Nanobody design against a GOLD domain-containing protein

An arginine surrounded by aromatic side chains marked the binding site on the target, a GOLD domain-containing protein from a Bacteroidales bacterium. The binder was a nanobody of 117 residues. All structures and binding effects described here were computed, and none was measured.

Target sequence: MKKLLFYIGTLILIITLSRCMDGGSYEKYDVVLNLTSWSLPDTAKVSVPFNTSLTSLLDNSCLKNMRFEVDKYDNVTYRVYARAVYENHGEMCYDTQNYKDTTISITIEDPGKYYFYFLREGKFRKDSIVIKP

Starting nanobody: QVQLVESGGGLVQSGDSLRLSCTASGRTFSILSVGWYRQAPGKRRELVADILNEDYIKYADSVKGRFTISRDNTKDTVYLQMNSLKPEDTAVYYCNALLTRDGKDYWGKGTQVTVSS

Computed backbone of the complex, before any changes:
Amino acid sequence: MKKLLFYIGTLILIITLSRCMDGGSYEKYDVVLNLTSWSLPDTAKVSVPFNTSLTSLLDNSCLKNMRFEVDKYDNVTYRVYARAVYENHGEMCYDTQNYKDTTISITIEDPGKYYFYFLREGKFRKDSIVIKP
Amino acid sequence: QVQLVESGGGLVQSGDSLRLSCTASGRTFSILSVGWYRQAPGKRRELVADILNEDYIKYADSVKGRFTISRDNTKDTVYLQMNSLKPEDTAVYYCNALLTRDGKDYWGKGTQVTVSS
């Protein structure tokens, strides 16, 4: 879904094409969210799943649809962050405290040390796990 | 619309230096992580240099010791300093970055670097 600064959103677009909106602005785009907390084991075994628990926050009433991303960045490096949709139909957004969490299962097939970079306060924070045979 | 803008490319001679820069357009977005890639004619795009933070900086073997990636957080700009350029460094250079808006990696349009003998 591309940026929709021309009164274009899937649902809003249909209405706009049919009846022209009242001149209100419409914005919809994805945003990256910081994690508020995470957990990562110190060790795990080759080919045995381990869990990482992740928490992030929707702090704005215009934010919805939080998703967590665990992105294998290179052979031994992962980036971890959250995403949400910002959607505004011309209204004022207000503050919220809507925490979301998840547990993600990860399996690593080769032994060694792996690095997980968790996004917090706009910066990736390094953590690590040792995968044993 | 979010765009990454590369600059600093050009035609230089072997042994010269160039400094490429990458900035997110509009200055309303922060760069969270960034890599420089290059694509020579008829070749696949390859990683040149990559930075997540001070503890993660990687270089392709072919450029190690000659190229330096750096970030200026005060200007939200990432640089690639290219020293001791060789004809085989001739390529279009692209930045690829994760930005605070849209939550996905963006590619710049690229900047041409041509190194003559």

Residues are numbered sequentially along each chain, not by an antibody scheme. That arginine, target Arg79, lay on a strand and initially met binder Ser33 in CDR1, Leu52 in CDR2 and Asp105 in CDR3. CDR2 also covered target Tyr73 and Tyr117, while CDR3 ran along the target strand from Tyr29 to Val32. Each design was made from the best one so far, called the template.

The Arg101Val design, changed in CDR3, was predicted to keep the affinity of the template. Arginine had rested against target Tyr29, whereas valine only grazed Tyr29 and Asp30, and the backbone of binder Gly103 lost its hydrogen bond to target Arg83. These contacts apparently contributed little here. The starting sequence remained the template.

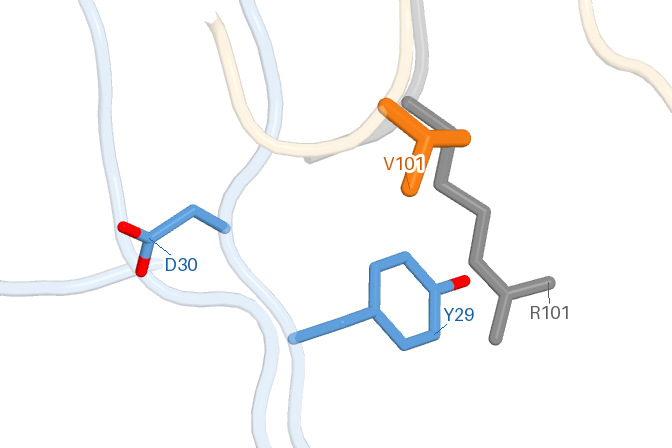
Arg101Val is shown near target Tyr29 and Asp30, with the old side chain gray, the new one orange and target residues blue. In every panel, a dashed line is a polar contact in that particular model; the text counts only contacts that most of the models share.

Asp102Gly, at the next CDR3 position, gave a predicted gain in affinity. Glycine kept the main-chain hydrogen bond with target Asp30, although the one from its backbone to target Arg83 disappeared. Removing a negative charge near Asp30 may have helped, or glycine may have let the loop follow the strand with less strain. This design became the template.

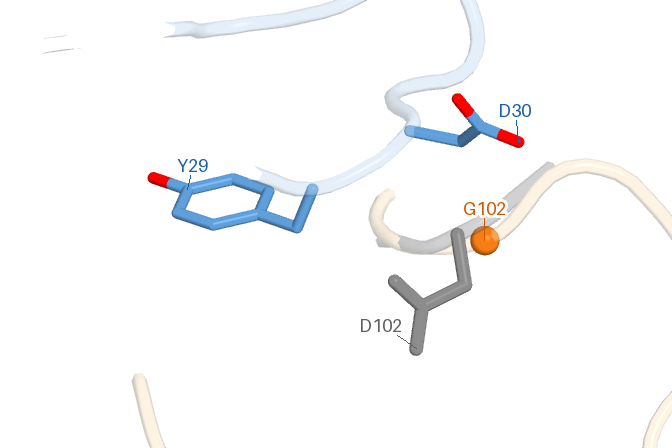
Asp102Gly is shown with target Tyr29 and Asp30.

Against the new template, Lys58Arg in CDR2 was modelled as binding equally well. The lysine had no persistent contact in this template, while arginine formed a salt bridge with target Asp74. Binder Leu98, however, lost contact with target Arg79, which may have offset any benefit. The change was not kept.

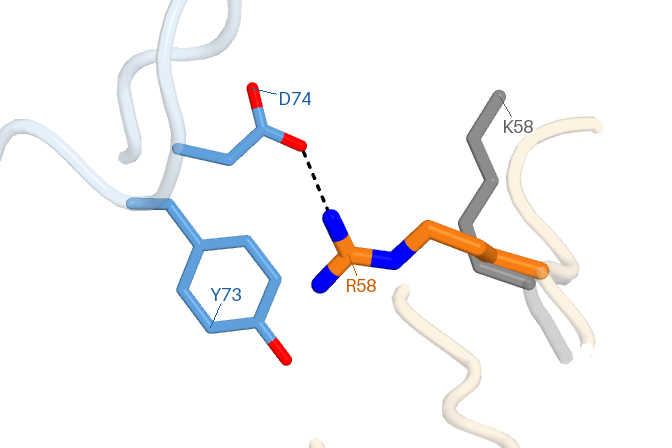
Lys58Arg is shown with target Tyr73 and Asp74.

With Tyr56Phe in CDR2, the complex was expected to be about as stable as before. Phenylalanine lay against target Tyr73, Thr77 and Tyr117 as tyrosine had, but lacked the hydroxyl that hydrogen-bonded to target Asp74. The ring therefore seemed to matter more than the hydroxyl. The template kept its tyrosine.

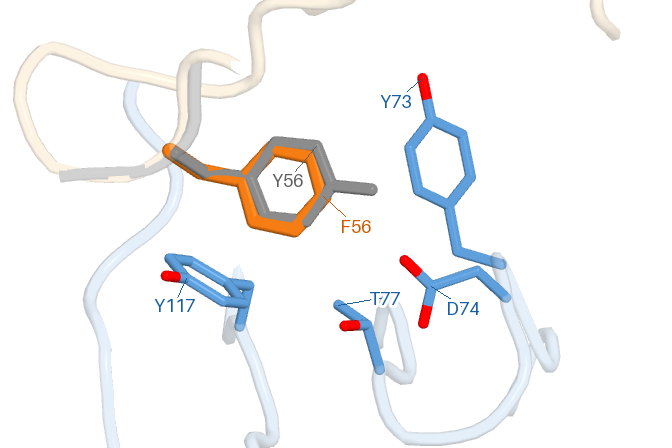
Tyr56Phe is shown among target Tyr73, Asp74, Thr77 and Tyr117.

Modelling Asp50Val/Gly102Pro suggested much poorer binding. In CDR2, valine touched target Tyr73 just as aspartate had. In CDR3, proline lost the main-chain hydrogen bond with target Asp30 and only brushed Asp30, Val31 and Arg83, while binder Leu32 parted from target Gly122. Proline has a constrained backbone and no amide hydrogen, so it plausibly disrupted the pairing with the strand, though neither change was tested alone. Both were discarded.

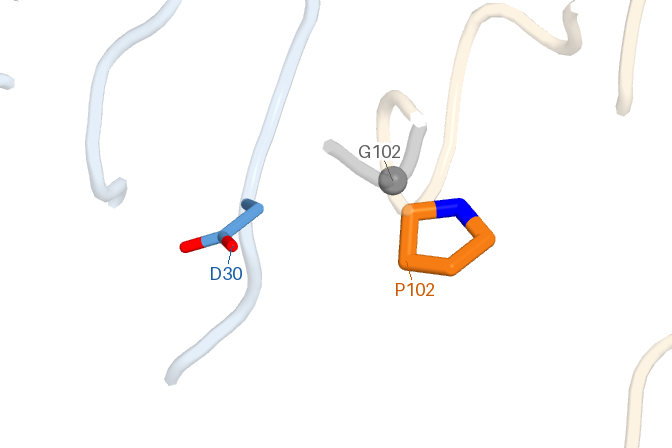
Gly102Pro is shown with target Asp30.

The Leu98Glu design, changed in CDR3, was predicted to bind worse. Leucine had nestled against target Arg79, Tyr81 and Phe124, and glutamate traded this for salt bridges with target Arg79 and Arg83. Binder Ser33 lost its hydrogen bond to Arg79 and its contact with Phe124, and binder Leu32 shifted from target Gly122 to Phe124. Charge pairing apparently could not repay the lost nonpolar contact and the cost of stripping water from a carboxylate. Leucine stayed.

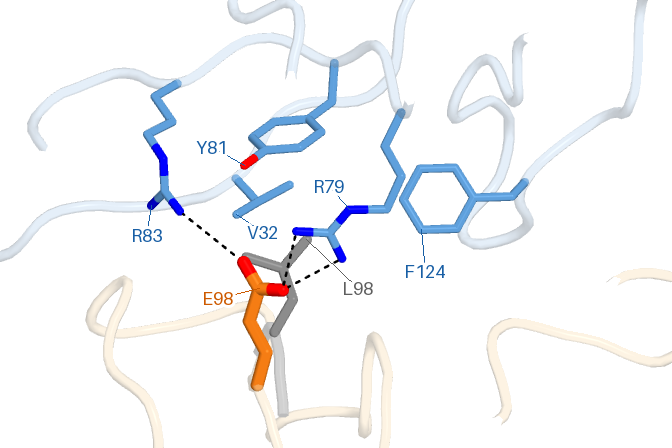
Leu98Glu is shown with target Val32, Arg79, Tyr81, Arg83 and Phe124.

The Leu32Arg design, changed in CDR1, was expected to lose affinity. Arginine still reached target Leu119 and Gly122 but gave up leucine's contact with target Val32. This small nonpolar patch probably suited a branched hydrocarbon better than a long, charged side chain. The template was unchanged.

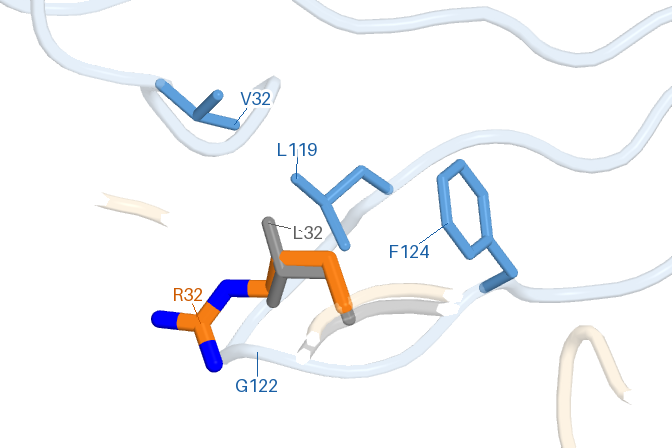
Leu32Arg is shown with target Val32, Leu119, Gly122 and Phe124.

Asp50Trp/Arg101His, in CDR2 and CDR3, brought a predicted loss of affinity. Tryptophan extended beyond target Tyr73 to Thr77 and Tyr117, and histidine preserved the contact with target Tyr29. Binder Asn53, Tyr56 and Lys58 gained contacts with target Lys123, Lys126 and Thr77, respectively, but binder Leu32, Ser33 and Leu52 lost theirs with target Gly122, Phe124 and Tyr73. The bulky indole may have displaced its neighbours, although the histidine could also have contributed. Neither change was kept.

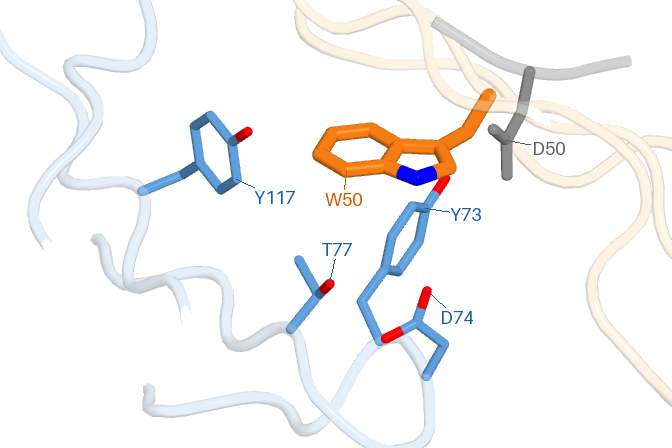
Asp50Trp is shown with target Tyr73, Asp74, Thr77 and Tyr117.

Compared with the template, Gly103Asn in CDR3 was computed to bind better. Glycine had only skimmed target Asp30 and Arg83. Asparagine settled against Asp30, and the backbone of binder Gly102 regained the hydrogen bond to Arg83. A neutral polar side chain seemed to suit this charged part of the site and may have steadied the loop. The template now carried Asp102Gly/Gly103Asn.

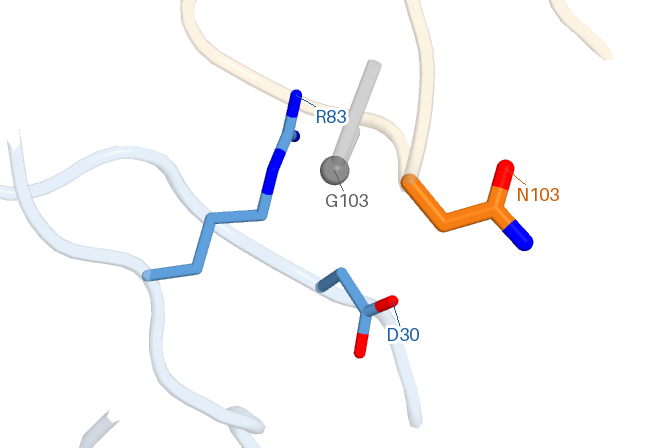
Gly103Asn is shown with target Asp30 and Arg83.

With Asn53Ser/Lys58Arg in CDR2, the complex was predicted to be more stable. Serine kept the contact with target Tyr117 and lay against target Phe124, where asparagine had hydrogen-bonded to the backbone. Arginine retained the salt bridge that lysine made with target Asp74 in this template and added close packing there. The earlier neutral result for Lys58Arg hinted that serine contributed, but the template had since changed, so the credit stayed with the pair. Both were carried forward.

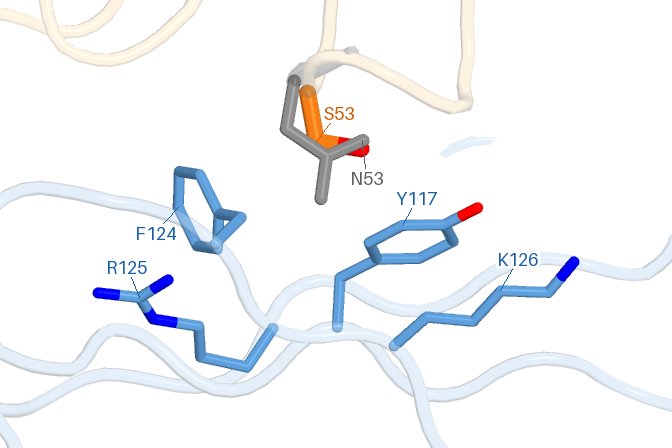
Asn53Ser is shown with target Tyr117, Phe124, Arg125 and Lys126.

Calculations on Thr100Leu/Gly102Ser in CDR3 pointed to far poorer binding. Leucine kept the main-chain hydrogen bond with target Val32 and added contact with target Val31, while serine kept the backbone bonds to target Asp30 and Arg83. The only contact lost was between binder Asp55 and target Lys126, which hardly explained so large a drop. The pair was dropped.

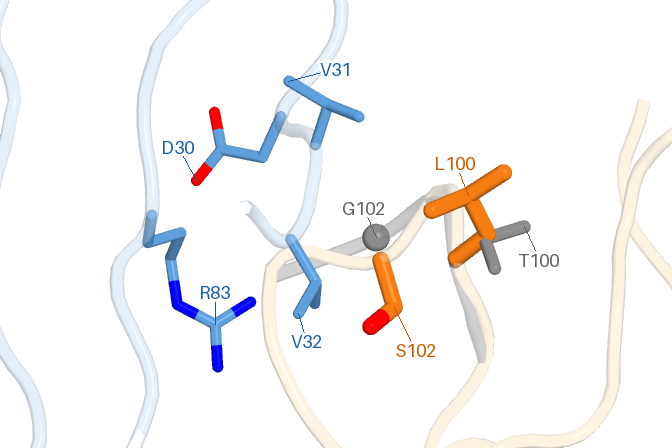
Thr100Leu/Gly102Ser is shown with target Asp30, Val31, Val32 and Arg83.

The Leu52Pro/Tyr56Trp design, changed in CDR2, was modelled as binding far worse. Leucine had spanned target Tyr73, Arg79, Tyr117 and Phe124, but proline scarcely reached Phe124. Tryptophan held only Tyr117, losing tyrosine's contacts with target Tyr73, Thr77 and Asp74. Binder Asp55 and Arg58 also lost packing, and binder Asp105 came near the like charge of target Asp71. Together the changes seemed to unseat CDR2 from the aromatic surface, and neither was kept.

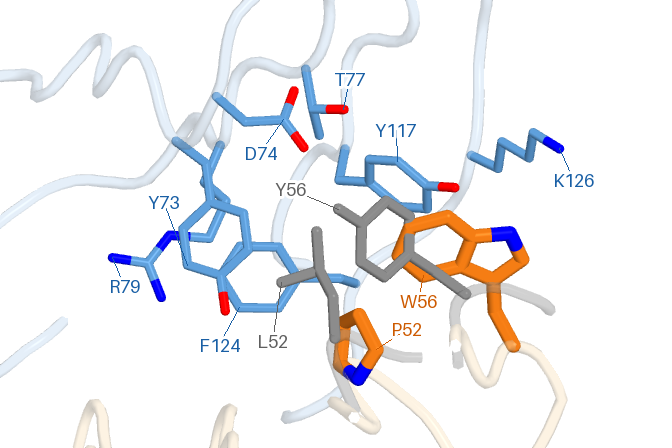
Leu52Pro/Tyr56Trp is shown with target Tyr73, Asp74, Thr77, Arg79, Tyr117 and Phe124.

The Arg58Phe/Leu98Tyr design was predicted to lose a great deal of affinity. In CDR2, phenylalanine gave up the salt bridge with target Asp74 and found no lasting partner. In CDR3, tyrosine exchanged target Phe124 for Val32 and hydrogen-bonded to target Tyr81 and Arg83. Although binder Tyr56 gained packing against Asp74, binder Leu32 left target Gly122, and binder Leu52 and Asp105 lost their hold on target Arg79. The lost salt bridges and packing probably outweighed the new bonds, but neither change could be blamed alone. The template stood.

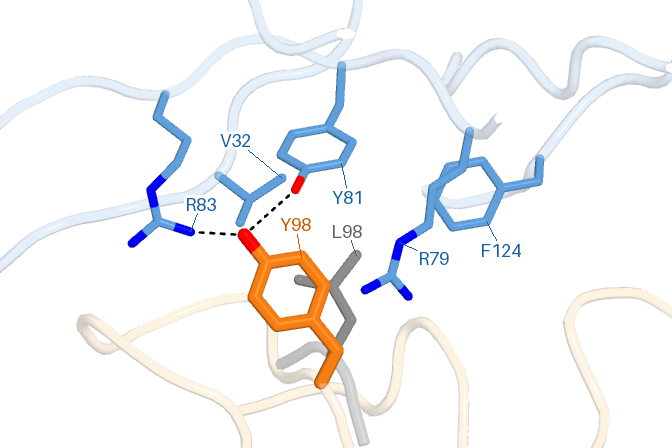
Leu98Tyr is shown with target Val32, Arg79, Tyr81, Arg83 and Phe124.

Leu52Lys in CDR2 produced a computed loss of affinity. Lysine kept target Tyr117 and Phe124 and reached Thr77, but left Tyr73 and Arg79. Binder Ser53, Asp55 and Tyr56 each lost some packing, and binder Asp105 approached target Asp71. New contacts from binder Tyr37 to target Tyr73 and from Tyr56 to target Lys126 did not appear to compensate. A positive charge was probably unwelcome so near Arg79, and leucine was retained.

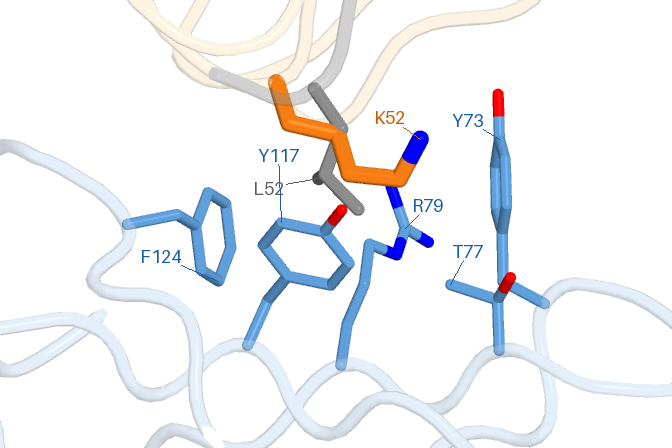
Leu52Lys is shown with target Tyr73, Thr77, Arg79, Tyr117 and Phe124.

Relative to the template, Leu99Phe in CDR3 was expected to bind far worse. Both side chains made only glancing contact with target Val32, so local contacts did not explain the result. Farther away, binder Leu52, Ser53 and Asp55 separated from target Phe124, Tyr117 and Lys126, respectively, while binder Tyr56 and Arg58 picked up target Lys126 and Thr77. The larger ring may have altered how the loops sat on the target. The change was rejected.

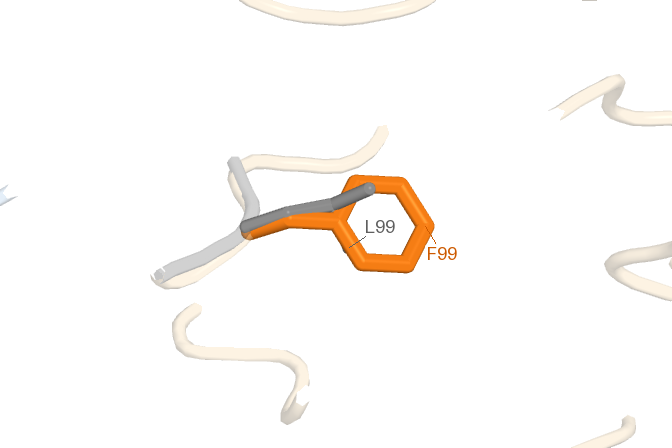
Leu99Phe is shown with no target residue close enough to be drawn.

The best design overall carried Asn53Ser/Lys58Arg/Asp102Gly/Gly103Asn. It was predicted to bind far better than the starting nanobody, and its interface was modelled with confidence.

Final nanobody: QVQLVESGGGLVQSGDSLRLSCTASGRTFSILSVGWYRQAPGKRRELVADILSEDYIRYADSVKGRFTISRDNTKDTVYLQMNSLKPEDTAVYYCNALLTRGNKDYWGKGTQVTVSS

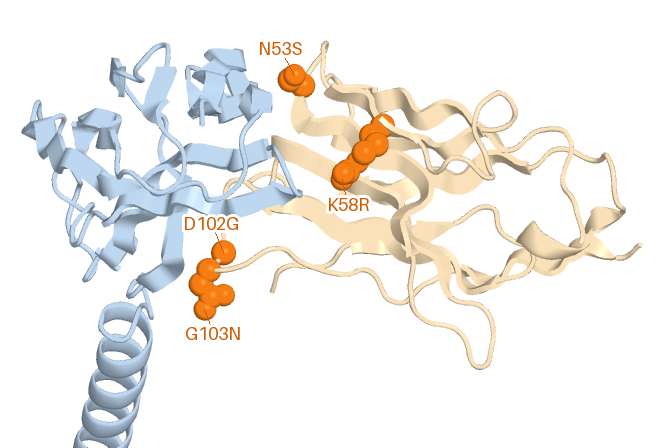
The whole final complex is shown with the target pale blue, the binder pale orange and the side chains that differ from the start as orange spheres.

The predictions favored a binder with leucines at positions 52 and 98, against target Arg79 and its aromatic neighbours, and at position 32, against target Val32 and Leu119. An aromatic ring suited binder position 56, where tyrosine and phenylalanine served about equally. Polar partners completed the modelled interface, with binder Ser33 and Asp105 at target Arg79 and binder Arg58, favored together with Ser53, at target Asp74. In CDR3, the preferred arrangement paired the backbones of Thr100 and Gly102 with target Val32 and Asp30 and placed asparagine at position 103, while position 101 tolerated valine.

The predictions argued against the charged replacements tried at binder positions 32, 52 and 98, even when salt bridges formed, and against phenylalanine at 99. Proline at 52 or 102, larger or more hydrophobic residues at 50, 56, 58, 98 and 100, and serine at 102 also appeared in disfavored designs, but only within paired changes, so those warnings were less certain.